Side-chain replacements in an antibody Fv modelled against a Pedobacter cryoconitis carrier domain-containing protein

Target sequence: MIKTRDRVVTILNEVIESDYAELNKLEISDDEKLRAITSESMVALIFVTTLEDEFSIEFNDDEIDIAFFNSIDYLAETVDGHLNQ

Starting Fv: VH: EVQLVESGGGLIQPGGSLRLSCSASEFTLSKYFMTWVRQAPGKGLEWVSIILTNGRTRYADSVKGRFSISRDDSRNTLYLQMNSLRAEDTAVYYCARIHSGLLDFFGALALDIWGQGTMVTVSS VL: QSALTQPPSASGSPGQSVTISCTGTRSNIGRFNFVSWYQQHPGKAPKLIISEVSKRPSGVPARFSGSKSGNRASLTVSGLQTEDEADYYCSSGFNFRSRYVFGTGTKVTVL

In silico complex, binder last:
């Protein structure tokens, strides 16, 4: 079974590859990549929308803020919260 | 000139279906988020649906399950398939281009280019 | 999530200023710079006049200005002209539950 964190990282890298490939020129952590997509509103929206579809969840408006994009672990916990109801 | 032109509106009975088209000139639809907005006679603007550059879609609750947004990149045309139409769907339907004006955290996604609208009337 | 609240009408004489409010929540107006404003003349499509709270697109007269404080955004039309008579709508930009939210609309009348 693929853990939520690993699935989130996979989705993040797929979105970057297709919609923000310039980040692949930088040797930065997954957390740094997650924070960096906030500089592109369309990329951030694509990422959140992709998470919702792939996990079959809907985030609340209040959840999608700077903390949401701060660390993969925090984001994975947020996703798990929706998966567990 | 950058332009959007809607077509396909008309008079239809409740329960019927229509497909609206929106042709884009002088820009590539697939490079932008595109949206449909409607306005009932004498009423305000109501967002209907969006299609993202990656093809993912979202819908207003009032139309979810009945309407489907899509695009044909080879024709540079946006569509709205409207099924199970109701009297409440009577409105002018606009397509619009979304432009991000911010390069940081969740910038305003402004509707910078609008079509002229096409009228849909649902009446028995 | 609720629509953005605008007064149903506002009026002024030529040369005066009219200010239209747009009230939302911390998550859609207060926290971020999501606010856009649209002008719509009768029988015409809406036209973007303000984005990102206060930015004017090319071709929009300088008499249109936008601001916000807390959960309230404002559009001000200074030096009011007869062609400014129109309906005005704010929007909070894109949020993921409501997707794209418009204000209730304000009819501006030039006396």
């Amino acid at each position: 079974m693929i853990k939520t964190r690993d699935r989130v990282v996979t989705i993040l890298n797929e979105v970057i590859e297709s919609d923000y490939a310039e980040l692949n020129k930088l040797e930065i952590s997954d957390d740094e990549k997650l924070r960096a997509i906030t500089s592109e509103s369309m990329v951030a929206l694509i990422f959140v929308t992709t998470l919702e579809d792939e996990f079959s969840i809907e985030f609340n408006d209040d959840e999608i803020d700077i903390a949401f994009f701060n660390s993969i672990d925090y984001l994975a916990e947020t996703v798990d919260g929706h998966l567990n109801q | 000139e950058v332009q959007l032109v809607e077509s396909g509106g008309g008079l239809i009975q409740p329960g019927g279906s229509l497909r609206l088209s929106c042709s884009a000139s002088e820009f590539t639809l697939s490079k932008y988020f595109m949206t449909w907005v409607r306005q009932a006679p004498g009423k305000g603007l109501e967002w209907v649906s969006i299609i993202l550059t990656n093809g993912r879609t979202r819908y207003a609750d009032s139309v979810k399950g009945r309407f489907s947004i899509s695009r044909d990149d080879s024709r540079n045309t946006l569509y709205l398939q409207m099924n199970s139409l109701r009297a409440e769907d009577t409105a002018v339907y606009y397509c619009a281009r979304i432009h991000s004006g911010l390069l940081d955290f969740f910038g305003a996604l402004a509707l910078d280019i609008w079509g002229q609208g096409t009228m849909v009337t649902v009446s028995s | 999530q609720s629509a953005l609240t605008q007064p149903p009408s506002a009026s002024g004489s030529p040369g005066q200023s009219v200010t239209i409010s747009c009230t939302g929540t911390r998550s859609n107006i207060g926290r971020f710079n999501f606010v856009s404003w649209y002008q719509q003349h009768p029988g015409k499509a809406p036209k973007l006049i303000i984005s990102e709270v206060s930015k004017r697109p090319s071709g929009v007269p300088a008499r249109f200005s936008g601001s916000k404080s807390g959960n309230r955004a404002s559009l001000t039309v200074s030096g009011l002209q007869t062609e400014d008579e129109a309906d005005y709508y704010c929007s909070s930009g894109f949020n993921f539950r409501s997707r794209y939210v418009f204000g209730t609309g304000t009819k501006v009348t030039v006396l």

The site was largely helical, with a nonpolar patch (Met42, Leu45, Ile46, Val48, Ile64, Ile66, Phe69) bordered by acidic residues, including Glu52, Asp53, Glu54, Glu58, Asp61 and Asp65. Antibody residues carry the prefix H: (heavy) or L: (light) and are numbered sequentially along each chain; target residues have no prefix. Binding was never measured, and all structures and outcomes came from computational prediction. Each variant was built on and compared with the baseline, the best design up to that point.

The first variant, H:T53F with L:F94V, scored far below the starting design. H:Thr53 had only grazed Asp19, Met42 and Ile46, and L:Phe94 had grazed Leu45. No reliable complex emerged, and these marginal contacts did not explain why.

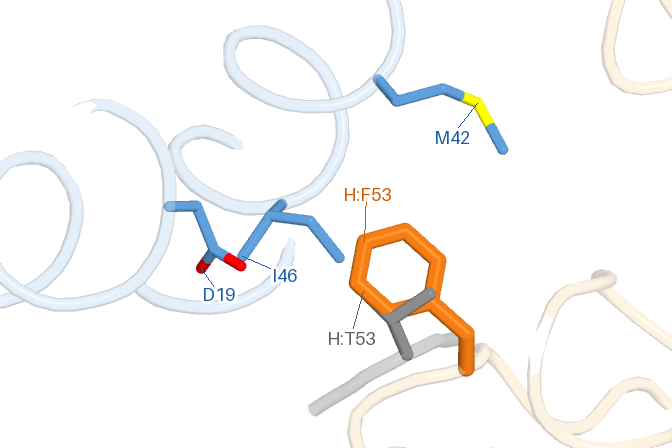
H:T53F near Asp19, Met42 and Ile46, with the old side chain gray, the new one orange and target residues blue. Here and below, any dashes link polar atoms that lie close in one sampled model; some don't hold up in repeat predictions, and the text doesn't count them.

H:D104G with L:S98P came out ahead in the prediction and became the baseline. H:Asp104 had brushed Thr38 and Ser41, whereas the glycine formed a backbone hydrogen bond to Ser41. The proline packed against Leu45, where serine had made no lasting contact, and L:Arg97 reached Ile64. Removing a carboxylate near an acidic target and covering a nonpolar residue could both have helped.

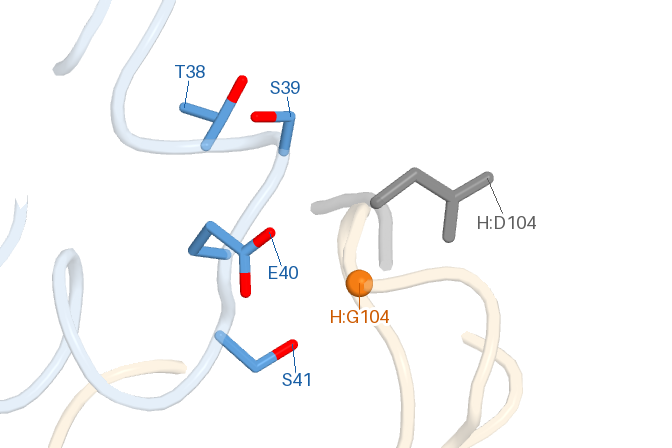
H:D104G beside Thr38, Ser39, Glu40 and Ser41.

Predicted affinity decreased sharply with H:R56F and H:F106L. In CDR-H2, H:Arg56 had formed salt bridges with Asp53 and Glu54 and a hydrogen bond to Thr50, none of which a phenyl ring can supply. H:Phe106 had rested on Thr38 and Ile66. The variant gave no dependable pose, so the lost charge was only a plausible cause.

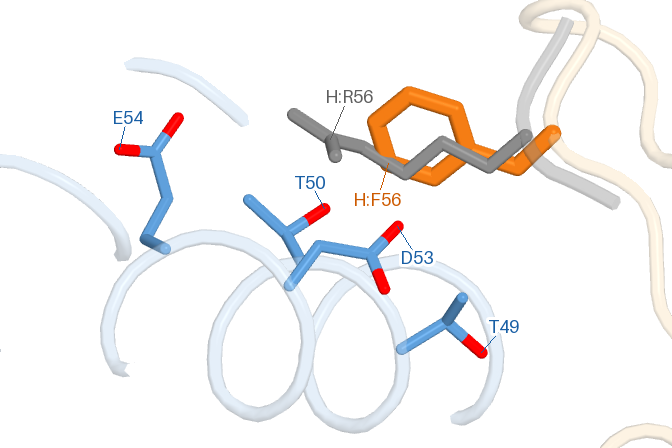
H:R56F beside Thr49, Thr50, Asp53 and Glu54.

H:L102G and H:A108D, both in CDR-H3, were together expected to enhance affinity and were carried forward. Neither residue at position 102 held a target contact, and the new aspartate only skimmed Ser41. Elsewhere L:Arg31 gained a hydrogen bond to the Ile64 backbone, while H:Ser100 left Met42. Direct contacts explained little, suggesting an effect on loop shape.

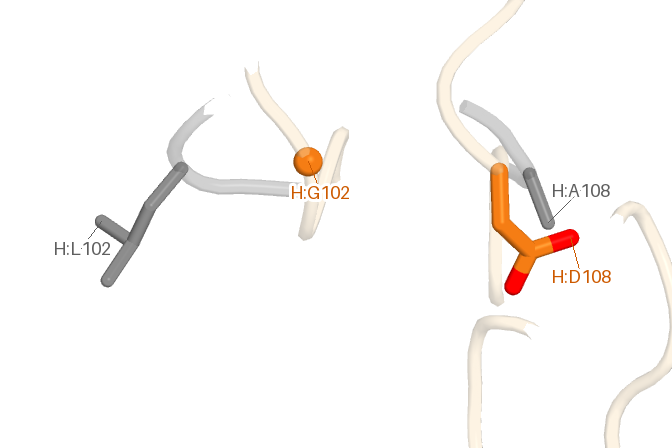
H:A108D and H:L102G, with no target residue near enough to be drawn.

The combination of H:F33M and L:F96W scored below the baseline. H:Phe33 had covered Met42, Leu45 and Ile46, but methionine missed Ile46. In CDR-L3, tryptophan kept the contacts of L:Phe96 with Ile64 and Phe69 while trading Ala44 for the charged Asp65. Both replacements may have left the nonpolar patch less well covered.

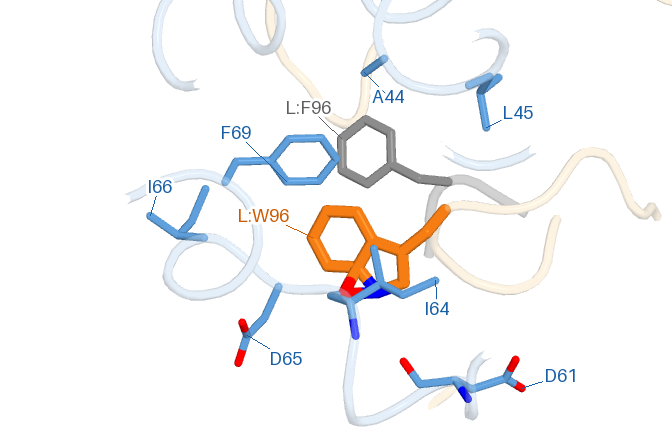
L:F96W among Ala44, Leu45, Asp61, Ile64, Asp65, Ile66 and Phe69.

H:M34Y with H:R56Y came out far behind in the prediction. Position 34 made no steady target contact with either side chain. H:Tyr56 still lay against Thr49 and Asp53 but lacked the arginine's salt bridges and its hydrogen bond to Thr50. Nearby, H:Arg58 lost its bonds to Glu52 and the Thr49 backbone. Packing apparently could not substitute for charge pairing here.

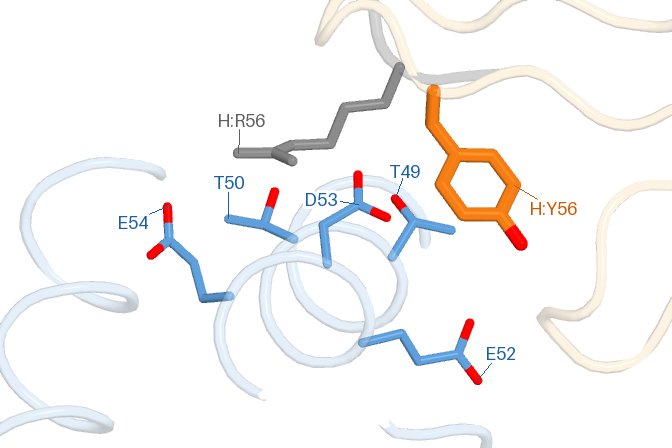
H:R56Y beside Thr49, Thr50, Glu52, Asp53 and Glu54.

H:N54L and L:F32M were expected to reduce affinity greatly. H:Asn54 had lightly touched Ile46 and Thr50; leucine instead lay against Asp19, a poor partner for a hydrocarbon. L:Met32 lost the phenylalanine's faint contact with Ile64 and Asp65, and the salt bridge from L:Arg99 to Glu58 disappeared. With new packing appearing elsewhere, the contacts only partly accounted for so large a drop.

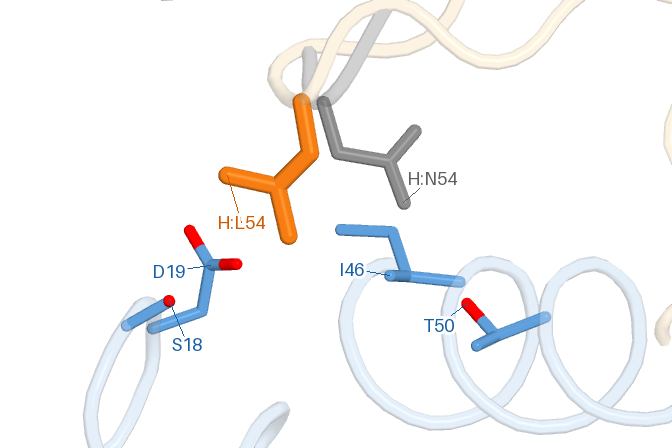
H:N54L near Ser18, Asp19, Ile46 and Thr50.

A variant carrying H:K31N, H:R56Y and L:F96Y scored well below the baseline. H:Lys31 had hardly touched Met42, but the other replacements removed the arginine paired with Asp53 and Glu54 and added a hydroxyl to the ring packed on Ala44, Ile64 and Phe69. Either might have been costly, although no credible pose was available to show it.

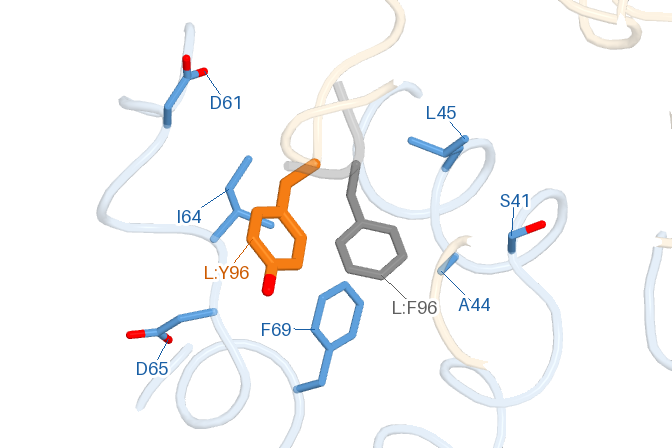
L:F96Y among Ser41, Ala44, Leu45, Asp61, Ile64, Asp65 and Phe69.

With H:R58F and L:R97K, predicted affinity decreased steeply. H:Arg58 had paired with Glu52 and Asp53 and hydrogen-bonded to the Thr49 backbone; phenylalanine merely packed on Thr49. L:Lys97 retained the Glu52 salt bridge and the bond to the Phe59 backbone, but lost the arginine's bridges to Glu58 and Asp61. A broad guanidinium group can engage several carboxylates at once, which probably explained why lysine reproduced only part of the network.

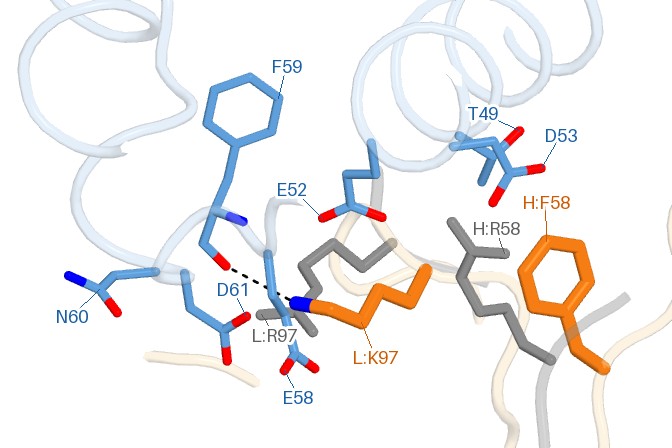
L:R97K and H:R58F near Thr49, Glu52, Asp53, Glu58, Phe59, Asn60 and Asp61.

H:D108G with L:F94D came out behind in the prediction. Glycine gave up the aspartate's slight contact with Ser41. L:Phe94 had made no steady target contact in this baseline, whereas L:Asp94 put a negative charge close to Asp61, and L:Arg97 no longer packed on Ile64. Repulsion was a likely contributor, though a change in CDR-H3 shape remained possible.

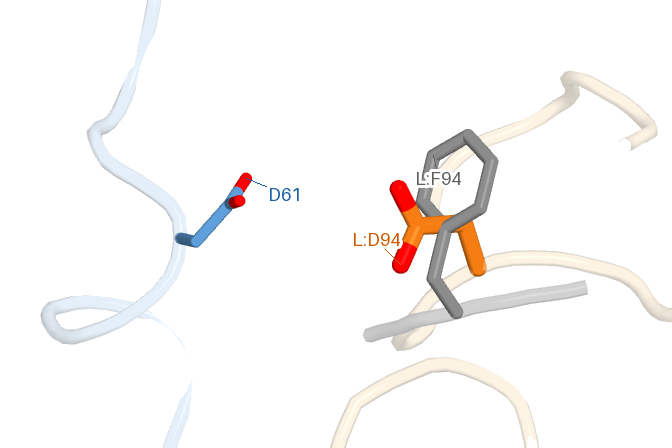
L:F94D beside Asp61.

The replacements L:F34Y, L:F96M and L:P98G increased predicted affinity and entered the baseline. L:Met96 kept Ala44 and Ile64, released Phe69 and added Leu45 and Val48, suggesting that a flexible chain followed this helix better than a ring. Position 34 stayed clear of the target, and L:Gly98, like the proline by then, only brushed Leu45. H:Leu52 also gained Leu45 and L:Asn95 hydrogen-bonded to Asp61, though some other contacts lapsed. The gain could not be assigned to any one replacement.

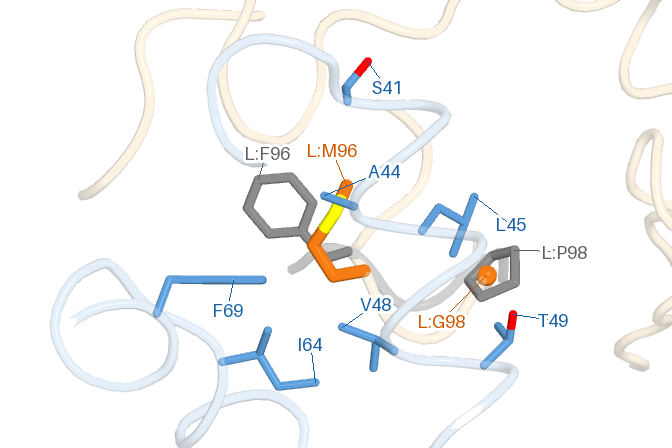
L:F96M and L:P98G among Ser41, Ala44, Leu45, Val48, Thr49, Ile64 and Phe69.

H:T53R with L:G98W scored far below this new baseline. Both residues had been peripheral, yet the arginine now paired with Asp19 and packed on Ile46, while the tryptophan covered Leu45 and Thr49 and hydrogen-bonded to Glu52. Meanwhile H:Leu52 lost Leu45, H:Leu109 lost Ser41 and L:Arg31 lost its bond to the Asp62 backbone. The added bulk may have shifted the Fv at the expense of existing contacts.

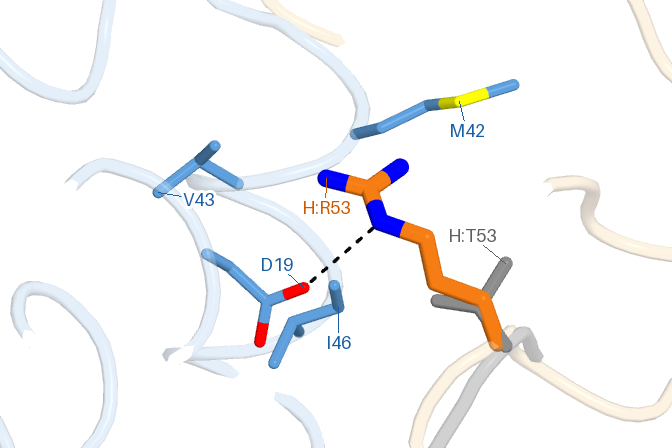
H:T53R near Asp19, Met42, Val43 and Ile46.

For H:R58N with H:F105M, a large reduction in affinity was expected. Short, neutral asparagine could not reproduce the salt bridges of H:Arg58 with Glu52 and Asp53, and methionine replaced a ring that had rested on Thr38 and Ile66. The complex could not be modelled with confidence, leaving both explanations tentative.

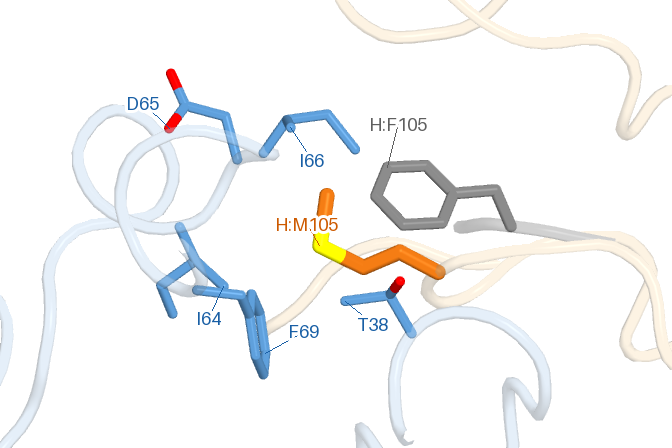
H:F105M near Thr38, Ile64, Asp65, Ile66 and Phe69.

H:F33L, H:R58S and H:F105L together came out far behind in the prediction. Serine removed the charge facing Glu52 and Asp53, while smaller leucines replaced the rings on Met42, Leu45 and Ile46 and on Thr38 and Ile66. Again the pose was uncertain; charge pairing and nonpolar coverage may both have suffered.

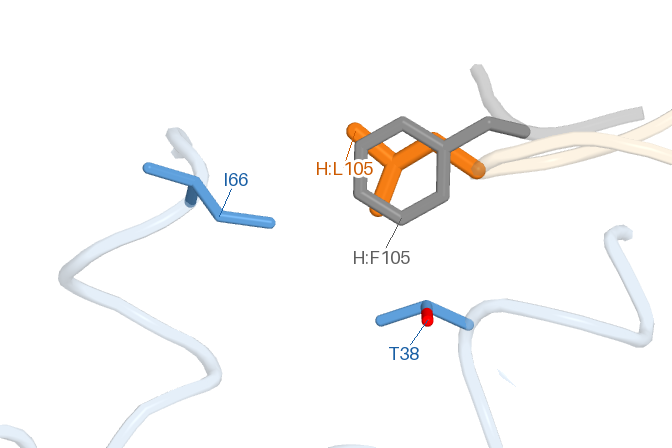
H:F105L beside Thr38 and Ile66.

Predicted affinity decreased markedly with H:R56Y and H:F106D. Tyrosine packed on Thr50 and Asp53 and hydrogen-bonded to Glu54, but could form no salt bridge. H:Phe106 had lain on Asp65 and Phe69; the aspartate instead made a backbone hydrogen bond with Glu40, bringing like charges together. Neighboring H:Phe105 left Thr38 and Ile66 for Tyr20. The new hydrogen bonds apparently did not offset the lost charge pairing and displaced loop.

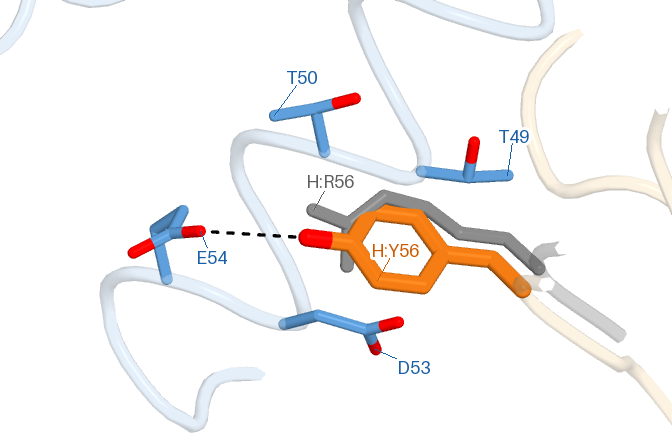
H:R56Y beside Thr49, Thr50, Asp53 and Glu54.

The best design overall was the baseline established by L:F34Y, L:F96M and L:P98G, which also retained H:L102G, H:D104G and H:A108D. It scored far above the start and had a confidently modelled interface.

Final Fv: VH: EVQLVESGGGLIQPGGSLRLSCSASEFTLSKYFMTWVRQAPGKGLEWVSIILTNGRTRYADSVKGRFSISRDDSRNTLYLQMNSLRAEDTAVYYCARIHSGGLGFFGDLALDIWGQGTMVTVSS VL: QSALTQPPSASGSPGQSVTISCTGTRSNIGRFNYVSWYQQHPGKAPKLIISEVSKRPSGVPARFSGSKSGNRASLTVSGLQTEDEADYYCSSGFNMRGRYVFGTGTKVTVL

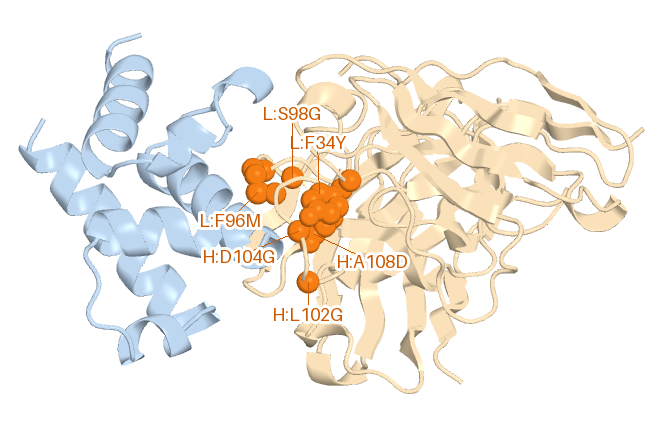
The final complex, with the target pale blue, the Fv pale orange and side chains differing from the start as orange spheres.

The predictions favored nonpolar coverage bordered by arginines, although replacements always came in groups and individual roles were therefore inferred. H:Phe33 and H:Leu52 covered the helix face around Leu45 and Ile46, flexible L:Met96 spanned Ala44, Leu45, Val48 and Ile64, and the rings of H:Phe105 and H:Phe106 met Ile66 and Phe69. On the acidic border, H:Arg56 paired with Asp53 and Glu54, H:Arg58 with Glu52 and Asp53, and L:Arg97 with Glu52, Glu58 and Asp61, supported by L:Arg31 at Asp65 and H:Lys64 at Glu58. Glycine was accommodated at heavy positions 102 and 104 and light position 98.

The predictions disfavored neutral residues at heavy positions 56 and 58, lysine at light position 97, loss of the phenylalanines at heavy positions 33, 105 and 106, and new carboxylates near Asp61 or Glu40. Variants with larger side chains at heavy position 53 or light position 96, or tryptophan at light position 98, also fell behind, even when they made new contacts.